Antibody substitutions against the phage protein NinH

The target was protein NinH from a Salmonella phage: MTHTVKTIPDMLIETYGNQTEVARRLSCHRNTVRRYLYDKEARYHAIVNGVLMIHQGGRGIYDRNQH

The starting antibody Fv, numbered sequentially along each chain, was: VH: EVQLVQSGAEVKKPGASVKVSCKASGYTFTDYDMHWVRQAPGQGLEWIGGIIIFLDTAKYRQKFQGRVTMTADTSTSTVYMELSSLRSEDTAVYYCARDKIDIETGLGLLGFDVWGQGTLVTVSS VL: DVQVTQSPSSLSASVGDRVTITCRSSQSITDDLGIDPLSWYLHKPGKAPQLLIYEASNRASGVPDRFSGSGSGTDFTLTISSLQPEDFATYYCMQYDDEPTTFGQGTKVEIK

In silico complex, binder last:
Amino acid sequence: MTHTVKTIPDMLIETYGNQTEVARRLSCHRNTVRRYLYDKEARYHAIVNGVLMIHQGGRGIYDRNQH
Amino acid sequence: EVQLVQSGAEVKKPGASVKVSCKASGYTFTDYDMHWVRQAPGQGLEWIGGIIIFLDTAKYRQKFQGRVTMTADTSTSTVYMELSSLRSEDTAVYYCARDKIDIETGLGLLGFDVWGQGTLVTVSS
Amino acid sequence: DVQVTQSPSSLSASVGDRVTITCRSSQSITDDLGIDPLSWYLHKPGKAPQLLIYEASNRASGVPDRFSGSGSGTDFTLTISSLQPEDFATYYCMQYDDEPTTFGQGTKVEIK
Repeated sequence: MTHTVKTIPDMLIETYGNQTEVARRLSCHRNTVRRYLYDKEARYHAIVNGVLMIHQGGRGIYDRNQH
Repeated sequence: EVQLVQSGAEVKKPGASVKVSCKASGYTFTDYDMHWVRQAPGQGLEWIGGIIIFLDTAKYRQKFQGRVTMTADTSTSTVYMELSSLRSEDTAVYYCARDKIDIETGLGLLGFDVWGQGTLVTVSS
Repeated sequence: DVQVTQSPSSLSASVGDRVTITCRSSQSITDDLGIDPLSWYLHKPGKAPQLLIYEASNRASGVPDRFSGSGSGTDFTLTISSLQPEDFATYYCMQYDDEPTTFGQGTKVEIK
């Protein structure tokens, strides 16, 4: 048994930058795809066997601007 | 200091093309998307399209599809927008804008946080 | 396409007044994390637009605290709690929930 691990940047390469298609494949909002667009090292997310998994690595949906 | 500096004003005849440059400094160029927005005289802001620089992949508003090309040169940290088959309706100030995604401090989508100074393109016969 | 409509198109106010501008989207723009991708910009003639508010309610870096954003779903508000002379400008909302990204038609704020 093998497990496929990808990132959202990997799926963007596969879809030629099509954020809406990546969102459709992952059953998530396009803005969720955009939030992880630059998470190339899987620090905050991973895609395991086609399922988007989001790491609880901080206060990701709150404003953290220079407080 | 983060800056976007655009090329100078252009005067073009109908049917010509224009290529506007946007040089970025003060940040890692390939870590952000770049977008283009225009404002025609007496009108509001209109999104033209954007480019994901590290993927070299652009997407355009449908009305511009076939007439616009966005490219990036990572060696000079410069994005270009070329608009062809110019019409008088294309007279506008053209802005580049950085689309910021803050993945390190909150995963926030800031929208267009830094803008270029604008480039006036005038299309007249 | 998602349309956003601002009101009013223009207004006149005095220094010190509380100013309220509304932005309505043609459909809910709340995403799957409960966040509303709506931003507000200030634009003066001859200058670049300036980001004021992102994700409906978050002030951008360096923006004075007299600017605040509120709302969710389809109805959003920019408030300037005490209008200053430098706030004379045109204000735009922008939805970035769906492509194409769209702006409101703008609200011109004039100082009496």

All structures and binding effects were predictions from computer-built interfaces, not measurements.

The first variant changed heavy-chain glycine 108 to aspartate and light-chain proline 37 to serine. The glycine had grazed target Arg35, and the proline had rested against target Asn31. The pair outperformed the start in silico and became the working design. The serine hydrogen-bonded to Asn31, while the aspartate still only grazed Arg35. The new bond may have helped, as may negative charge near an arginine.

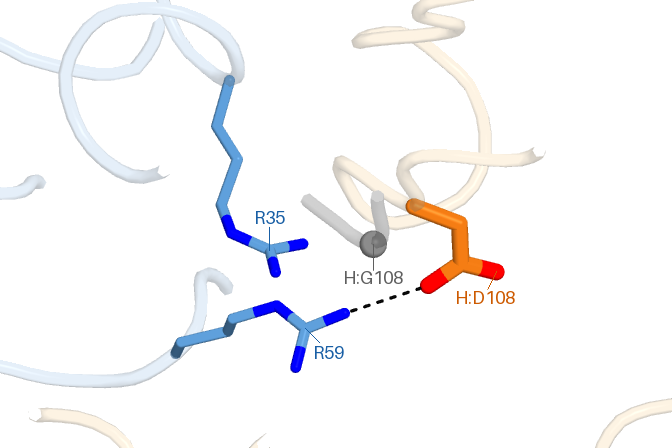
Heavy-chain glycine 108 to aspartate, with the old residue gray, the new one orange, and target Arg35 and Arg59 blue. Here and below, any dashes link polar atoms that lie close in one sampled model; the text follows the consensus of the predictions, so the two can differ.

Next came heavy-chain tyrosine 32 to histidine, isoleucine 101 to valine and leucine 110 to glycine, with light-chain tyrosine 96 to methionine. Backbone hydrogen bonds had linked heavy-chain Tyr32 to target Tyr38, and light-chain Tyr96 to target Arg30 and Asn31. The isoleucine had contacted target Arg35, Leu37 and Tyr38; the leucine had no steady partner. The set was expected to enhance affinity and was kept. The substituted residues made only modest contacts, but the antibody shifted: heavy-chain Asp31, Thr105 and Asp108 reached target Lys40, Tyr44 and Arg34, respectively. Smaller side chains may have allowed a better overall fit.

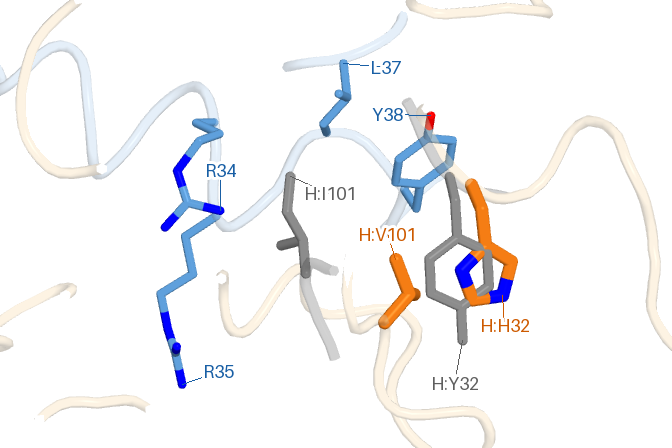
Heavy-chain isoleucine 101 to valine and tyrosine 32 to histidine, with target Arg34, Arg35, Leu37 and Tyr38.

The third variant returned heavy-chain histidine 32 to tyrosine and valine 101 to isoleucine, both beside target Tyr38. It also changed light-chain isoleucine 35, against target Arg35, to asparagine, and methionine 96, loosely touching target Arg30, Asn31 and Arg34, to tyrosine. The calculation disfavored it. Both tyrosines regained backbone hydrogen bonds, but heavy-chain Asp31 lost its salt bridge to target Lys40, and light-chain Ser37 its bond to target Arg34. No single cause could be separated out.

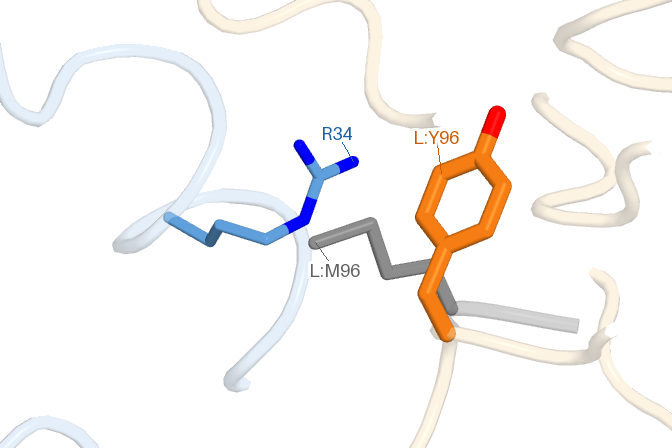
Light-chain methionine 96 to tyrosine, with target Arg34.

Heavy-chain aspartate 108 to glutamate was then paired with light-chain aspartate 32 to glutamine. The heavy-chain aspartate had salt-bridged target Arg34 and bonded backbone to backbone with Arg35; the light-chain one had hydrogen-bonded to target His29 and Thr32. This variant underperformed by a wide margin in silico. The glutamine kept those hydrogen bonds, but the glutamate only brushed target Arg35 and Arg59. Since glutamate preserves the charge, its extra length may have fitted poorly.

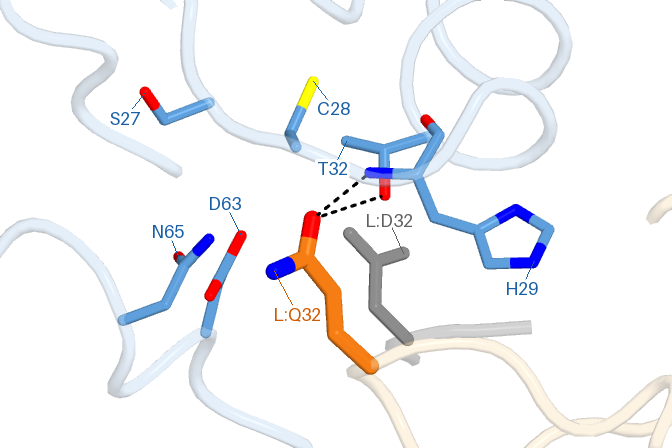
Light-chain aspartate 32 to glutamine, with target Cys28, His29, Thr32, Asp63 and Asn65.

Another variant changed heavy-chain leucine 55 to isoleucine and leucine 107 to glutamine. The former had lain against target Leu12 and Ile13, the latter against target Tyr36. The pair was expected to reduce affinity. Isoleucine kept the same partners and glutamine hydrogen-bonded to target Arg35 and Tyr36, but heavy-chain Thr105 and Asp108 lost their packing against target Tyr44 and Arg34. The new bonds perhaps failed to repay that loosening.

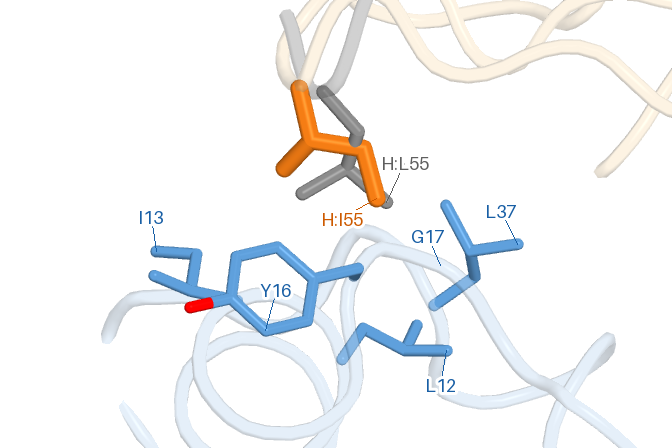
Heavy-chain leucine 55 to isoleucine, with target Leu12, Ile13, Tyr16, Gly17 and Leu37.

Heavy-chain glycine 106 to phenylalanine and leucine 107 to aspartate came with light-chain isoleucine 35 to aspartate. On the target, the glycine had skimmed Arg35, Tyr38 and Asp39, the leucine had met Tyr36, and the isoleucine Arg35. The calculation disfavored the combination. The phenylalanine reached target Tyr44, and light-chain Asp35 salt-bridged target Arg35, Arg59 and Arg64. However, heavy-chain Ile52 and Phe54 left target Leu37. Charged groups are costly to remove from water, so the bridges may not have offset the lost hydrophobic contact.

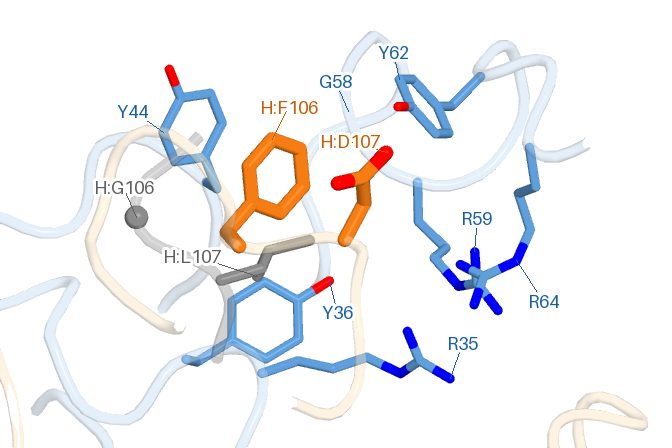
Heavy-chain leucine 107 to aspartate and glycine 106 to phenylalanine, with target Arg35, Tyr36, Tyr44 and Tyr62, and the old binder overlaid on the new pose.

The seventh variant combined heavy-chain phenylalanine 54 to methionine with light-chain aspartate 32 to asparagine and methionine 96 to aspartate. The ring had covered target Leu37, Tyr38 and Lys40, the aspartate had held target His29 and Thr32, and the methionine had sat loosely near target Arg34. A large drop in affinity was predicted. Light-chain Asp96 salt-bridged Arg34, but heavy-chain Met54 lacked the Lys40 contact, and the asparagine traded its hydrogen bonds for contact with target His67. Either loss could have contributed.

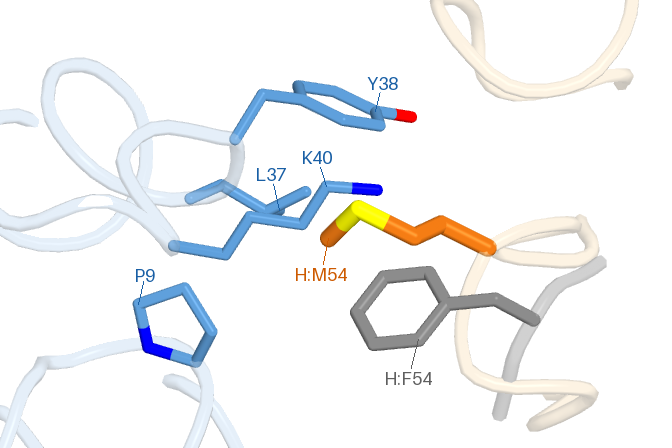
Heavy-chain phenylalanine 54 to methionine, with target Pro9, Leu37, Tyr38 and Lys40.

Heavy-chain aspartate 108 to serine and leucine 109 to glutamate were joined by light-chain serine 37 to proline and methionine 96 to tyrosine. All four old residues had adjoined target Arg34: the aspartate through a salt bridge, the serine through a hydrogen bond, the others only lightly. Predicted affinity was essentially unchanged, and the working design stayed. Heavy-chain Ser108 hydrogen-bonded to Arg34 and kept the backbone bond to target Arg35, while heavy-chain Asp99 took up a salt bridge to Arg34. This suggested that a short polar side chain at heavy-chain 108 could serve without being charged.

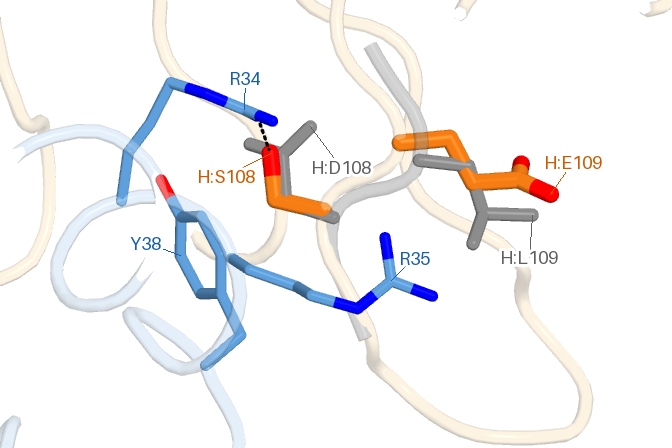
Heavy-chain aspartate 108 to serine and leucine 109 to glutamate, with target Arg34, Arg35 and Tyr38.

Heavy-chain leucine 109 to proline was tried with light-chain serine 37 to proline. The leucine had grazed target Arg34 and Arg35, and the serine had bonded to target Asn31 and Arg34. This variant probably underperformed in silico. Heavy-chain Pro109 made a backbone bond to Arg34, but light-chain Pro37, lacking a hydroxyl, merely leaned on Asn31. The same light-chain proline had just been tolerated in other company, so the cause remained unclear.

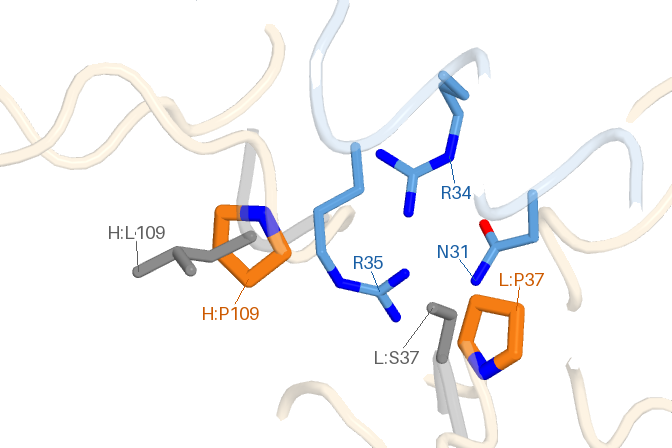
Light-chain serine 37 to proline and heavy-chain leucine 109 to proline, with target Asn31, Arg34 and Arg35.

The tenth variant changed heavy-chain aspartate 31 to tyrosine and leucine 109 to aspartate. The old aspartate had salt-bridged target Lys40, while the leucine had lightly touched target Arg34 and Arg35. The substitutions were expected to reduce affinity. The tyrosine hardly engaged the target, and heavy-chain Asp109 paired with target Arg59. Heavy-chain Ile52 and Leu55 lost contact with target Leu37 and Ile13, plausibly another poor exchange of hydrophobic contact for charge pairing.

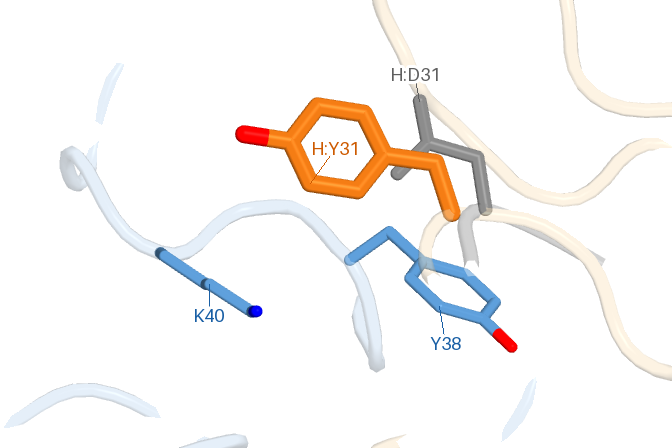
Heavy-chain aspartate 31 to tyrosine, with target Tyr38 and Lys40.

Three light-chain substitutions followed: isoleucine 29 to leucine, methionine 96 to tyrosine and proline 100 to serine. Only the methionine had made even slight steady contact, with target Arg30, Asn31 and Arg34. The calculation showed no clear preference, so none was kept. The tyrosine settled against Arg34, while light-chain Ser37 lost its bond there, possibly an even trade. The other two positions remained unengaged.

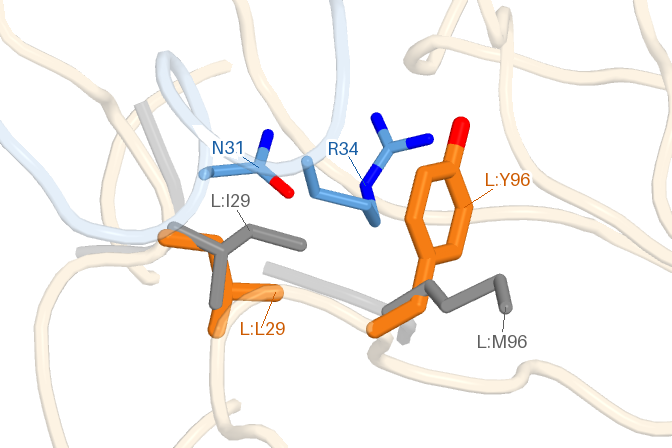
Light-chain methionine 96 to tyrosine and isoleucine 29 to leucine, with target Asn31 and Arg34.

Heavy-chain glycine 106 to lysine was then combined with light-chain methionine 96 to leucine and proline 100 to serine. The glycine had skimmed the target around Tyr38 and the methionine around Arg34; the proline had no steady contact. The calculation slightly favored this variant, which became the working design. The lysine lay against Tyr38, and the leucine met Arg34 and made a backbone bond to target Asn31. Light-chain Asp97 gained a salt bridge to target Arg30, although heavy-chain Asp31 lost its own to target Lys40. Closer packing may have tipped the balance.

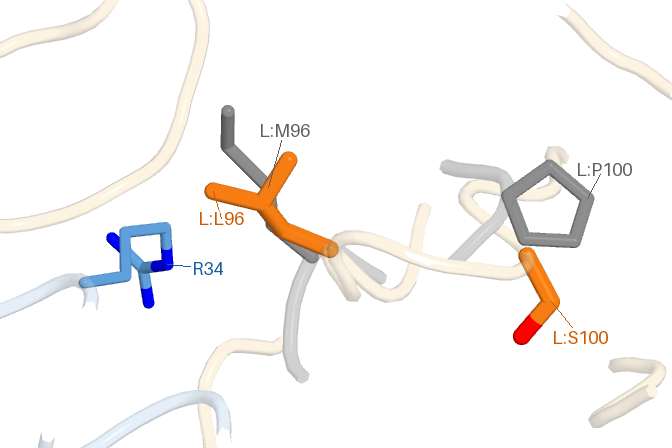
Light-chain methionine 96 to leucine and proline 100 to serine, with target Arg34.

The next variant changed heavy-chain lysine 106 to histidine, with light-chain isoleucine 29 to leucine and leucine 96 to methionine. On the target, the lysine had contacted Tyr38, the isoleucine had brushed His29 and Asn31, and the leucine had engaged Asn31 and Arg34. It performed about equally in silico and was not adopted. Histidine and methionine reproduced their predecessors' contacts, suggesting that both positions tolerated some variety.

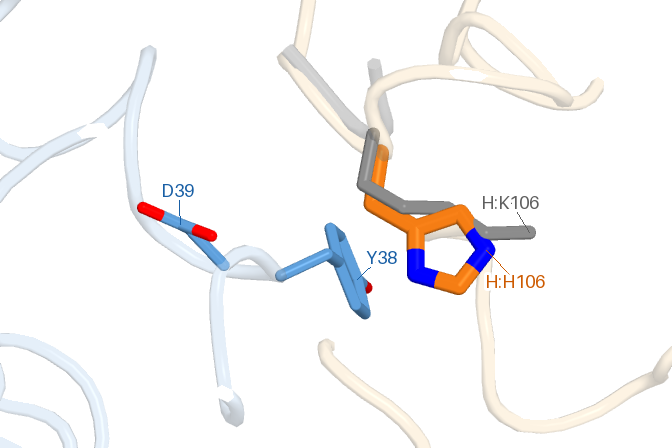
Heavy-chain lysine 106 to histidine, with target Tyr38 and Asp39.

Heavy-chain valine 101 to phenylalanine and glutamate 104 to aspartate accompanied light-chain aspartate 97 to asparagine. Their respective target partners had been Tyr38, Arg43 through a backbone bond, and Arg30 through a salt bridge. The set was expected to reduce affinity sharply. The phenylalanine still met Tyr38, but the antibody moved, the new aspartate only grazed target Gln66, and the neutral asparagine had no steady partner. Added bulk, shortened reach or lost charge could each have played a part.

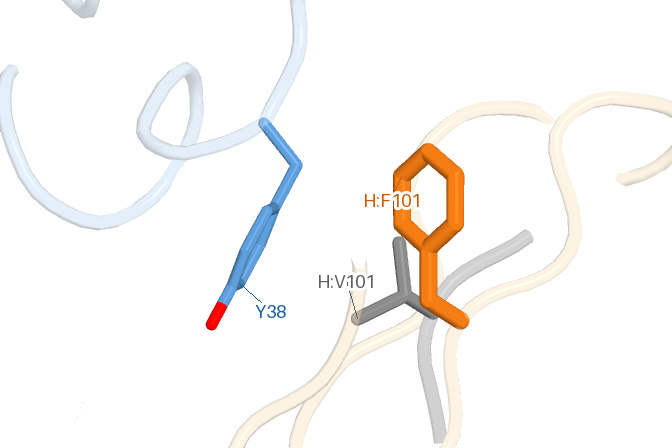
Heavy-chain valine 101 to phenylalanine, with target Tyr38 and the old binder overlaid on the new pose.

Heavy-chain threonine 105 to phenylalanine and aspartate 108 to glutamate were tried with light-chain leucine 96 to asparagine. On the target, the threonine had contacted Tyr44, the aspartate Arg34 and Arg35, and the leucine Asn31 and Arg34. The calculation strongly disfavored this variant. The antibody shifted, the phenylalanine found no stable contact, and heavy-chain Leu107 left target Tyr36 and Tyr44. Glutamate again lost Arg34, reinforcing the suspicion that it was too long, though it was never tested alone.

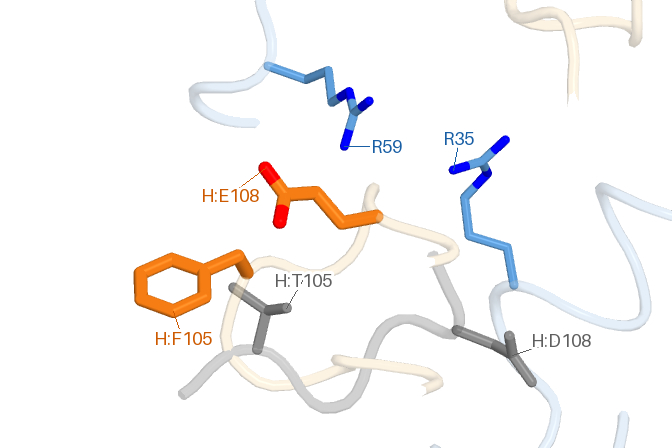
Heavy-chain aspartate 108 to glutamate and threonine 105 to phenylalanine, with target Arg35 and Arg59, and the old binder overlaid on the new pose.

The best design overall was the twelfth variant, built on the first and second: VH: EVQLVQSGAEVKKPGASVKVSCKASGYTFTDHDMHWVRQAPGQGLEWIGGIIIFLDTAKYRQKFQGRVTMTADTSTSTVYMELSSLRSEDTAVYYCARDKVDIETKLDLGGFDVWGQGTLVTVSS VL: DVQVTQSPSSLSASVGDRVTITCRSSQSITDDLGIDSLSWYLHKPGKAPQLLIYEASNRASGVPDRFSGSGSGTDFTLTISSLQPEDFATYYCMQLDDESTTFGQGTKVEIK

It carried heavy-chain His32, Val101, Lys106, Asp108 and Gly110, and light-chain Ser37, Leu96 and Ser100. It far outperformed the start in silico, with moderate confidence in its predicted interface.

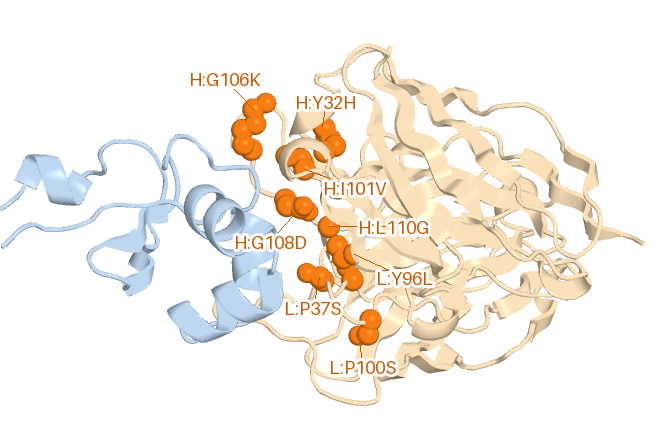
The final complex, with the target pale blue, the binder pale orange, and side chains that differ from the start as orange spheres.

Overall, the predictions favored acidic and polar groups facing the target's arginines: a short aspartate or serine at heavy-chain 108 beside Arg34 and Arg35, light-chain Glu55 at Arg35, and light-chain Asp97 at Arg30. Light-chain Asp32 supplied hydrogen bonds to target His29 and Thr32. The predictions also favored nonpolar contact from heavy-chain Ile52, Phe54, Leu55 and Val101 across target Leu12, Ile13, Leu37 and Tyr38, and from heavy-chain Thr105 and Leu107 around target Tyr36 and Tyr44. Heavy-chain 106 accepted lysine or histidine, and light-chain 96 leucine, methionine or tyrosine. Because substitutions always came in groups, the warnings remained inferences: the predictions disfavored variants with glutamate at heavy-chain 108, phenylalanine at heavy-chain 101 or 105, amides replacing light-chain Asp32 or Asp97, or new salt bridges gained at the expense of hydrophobic contact.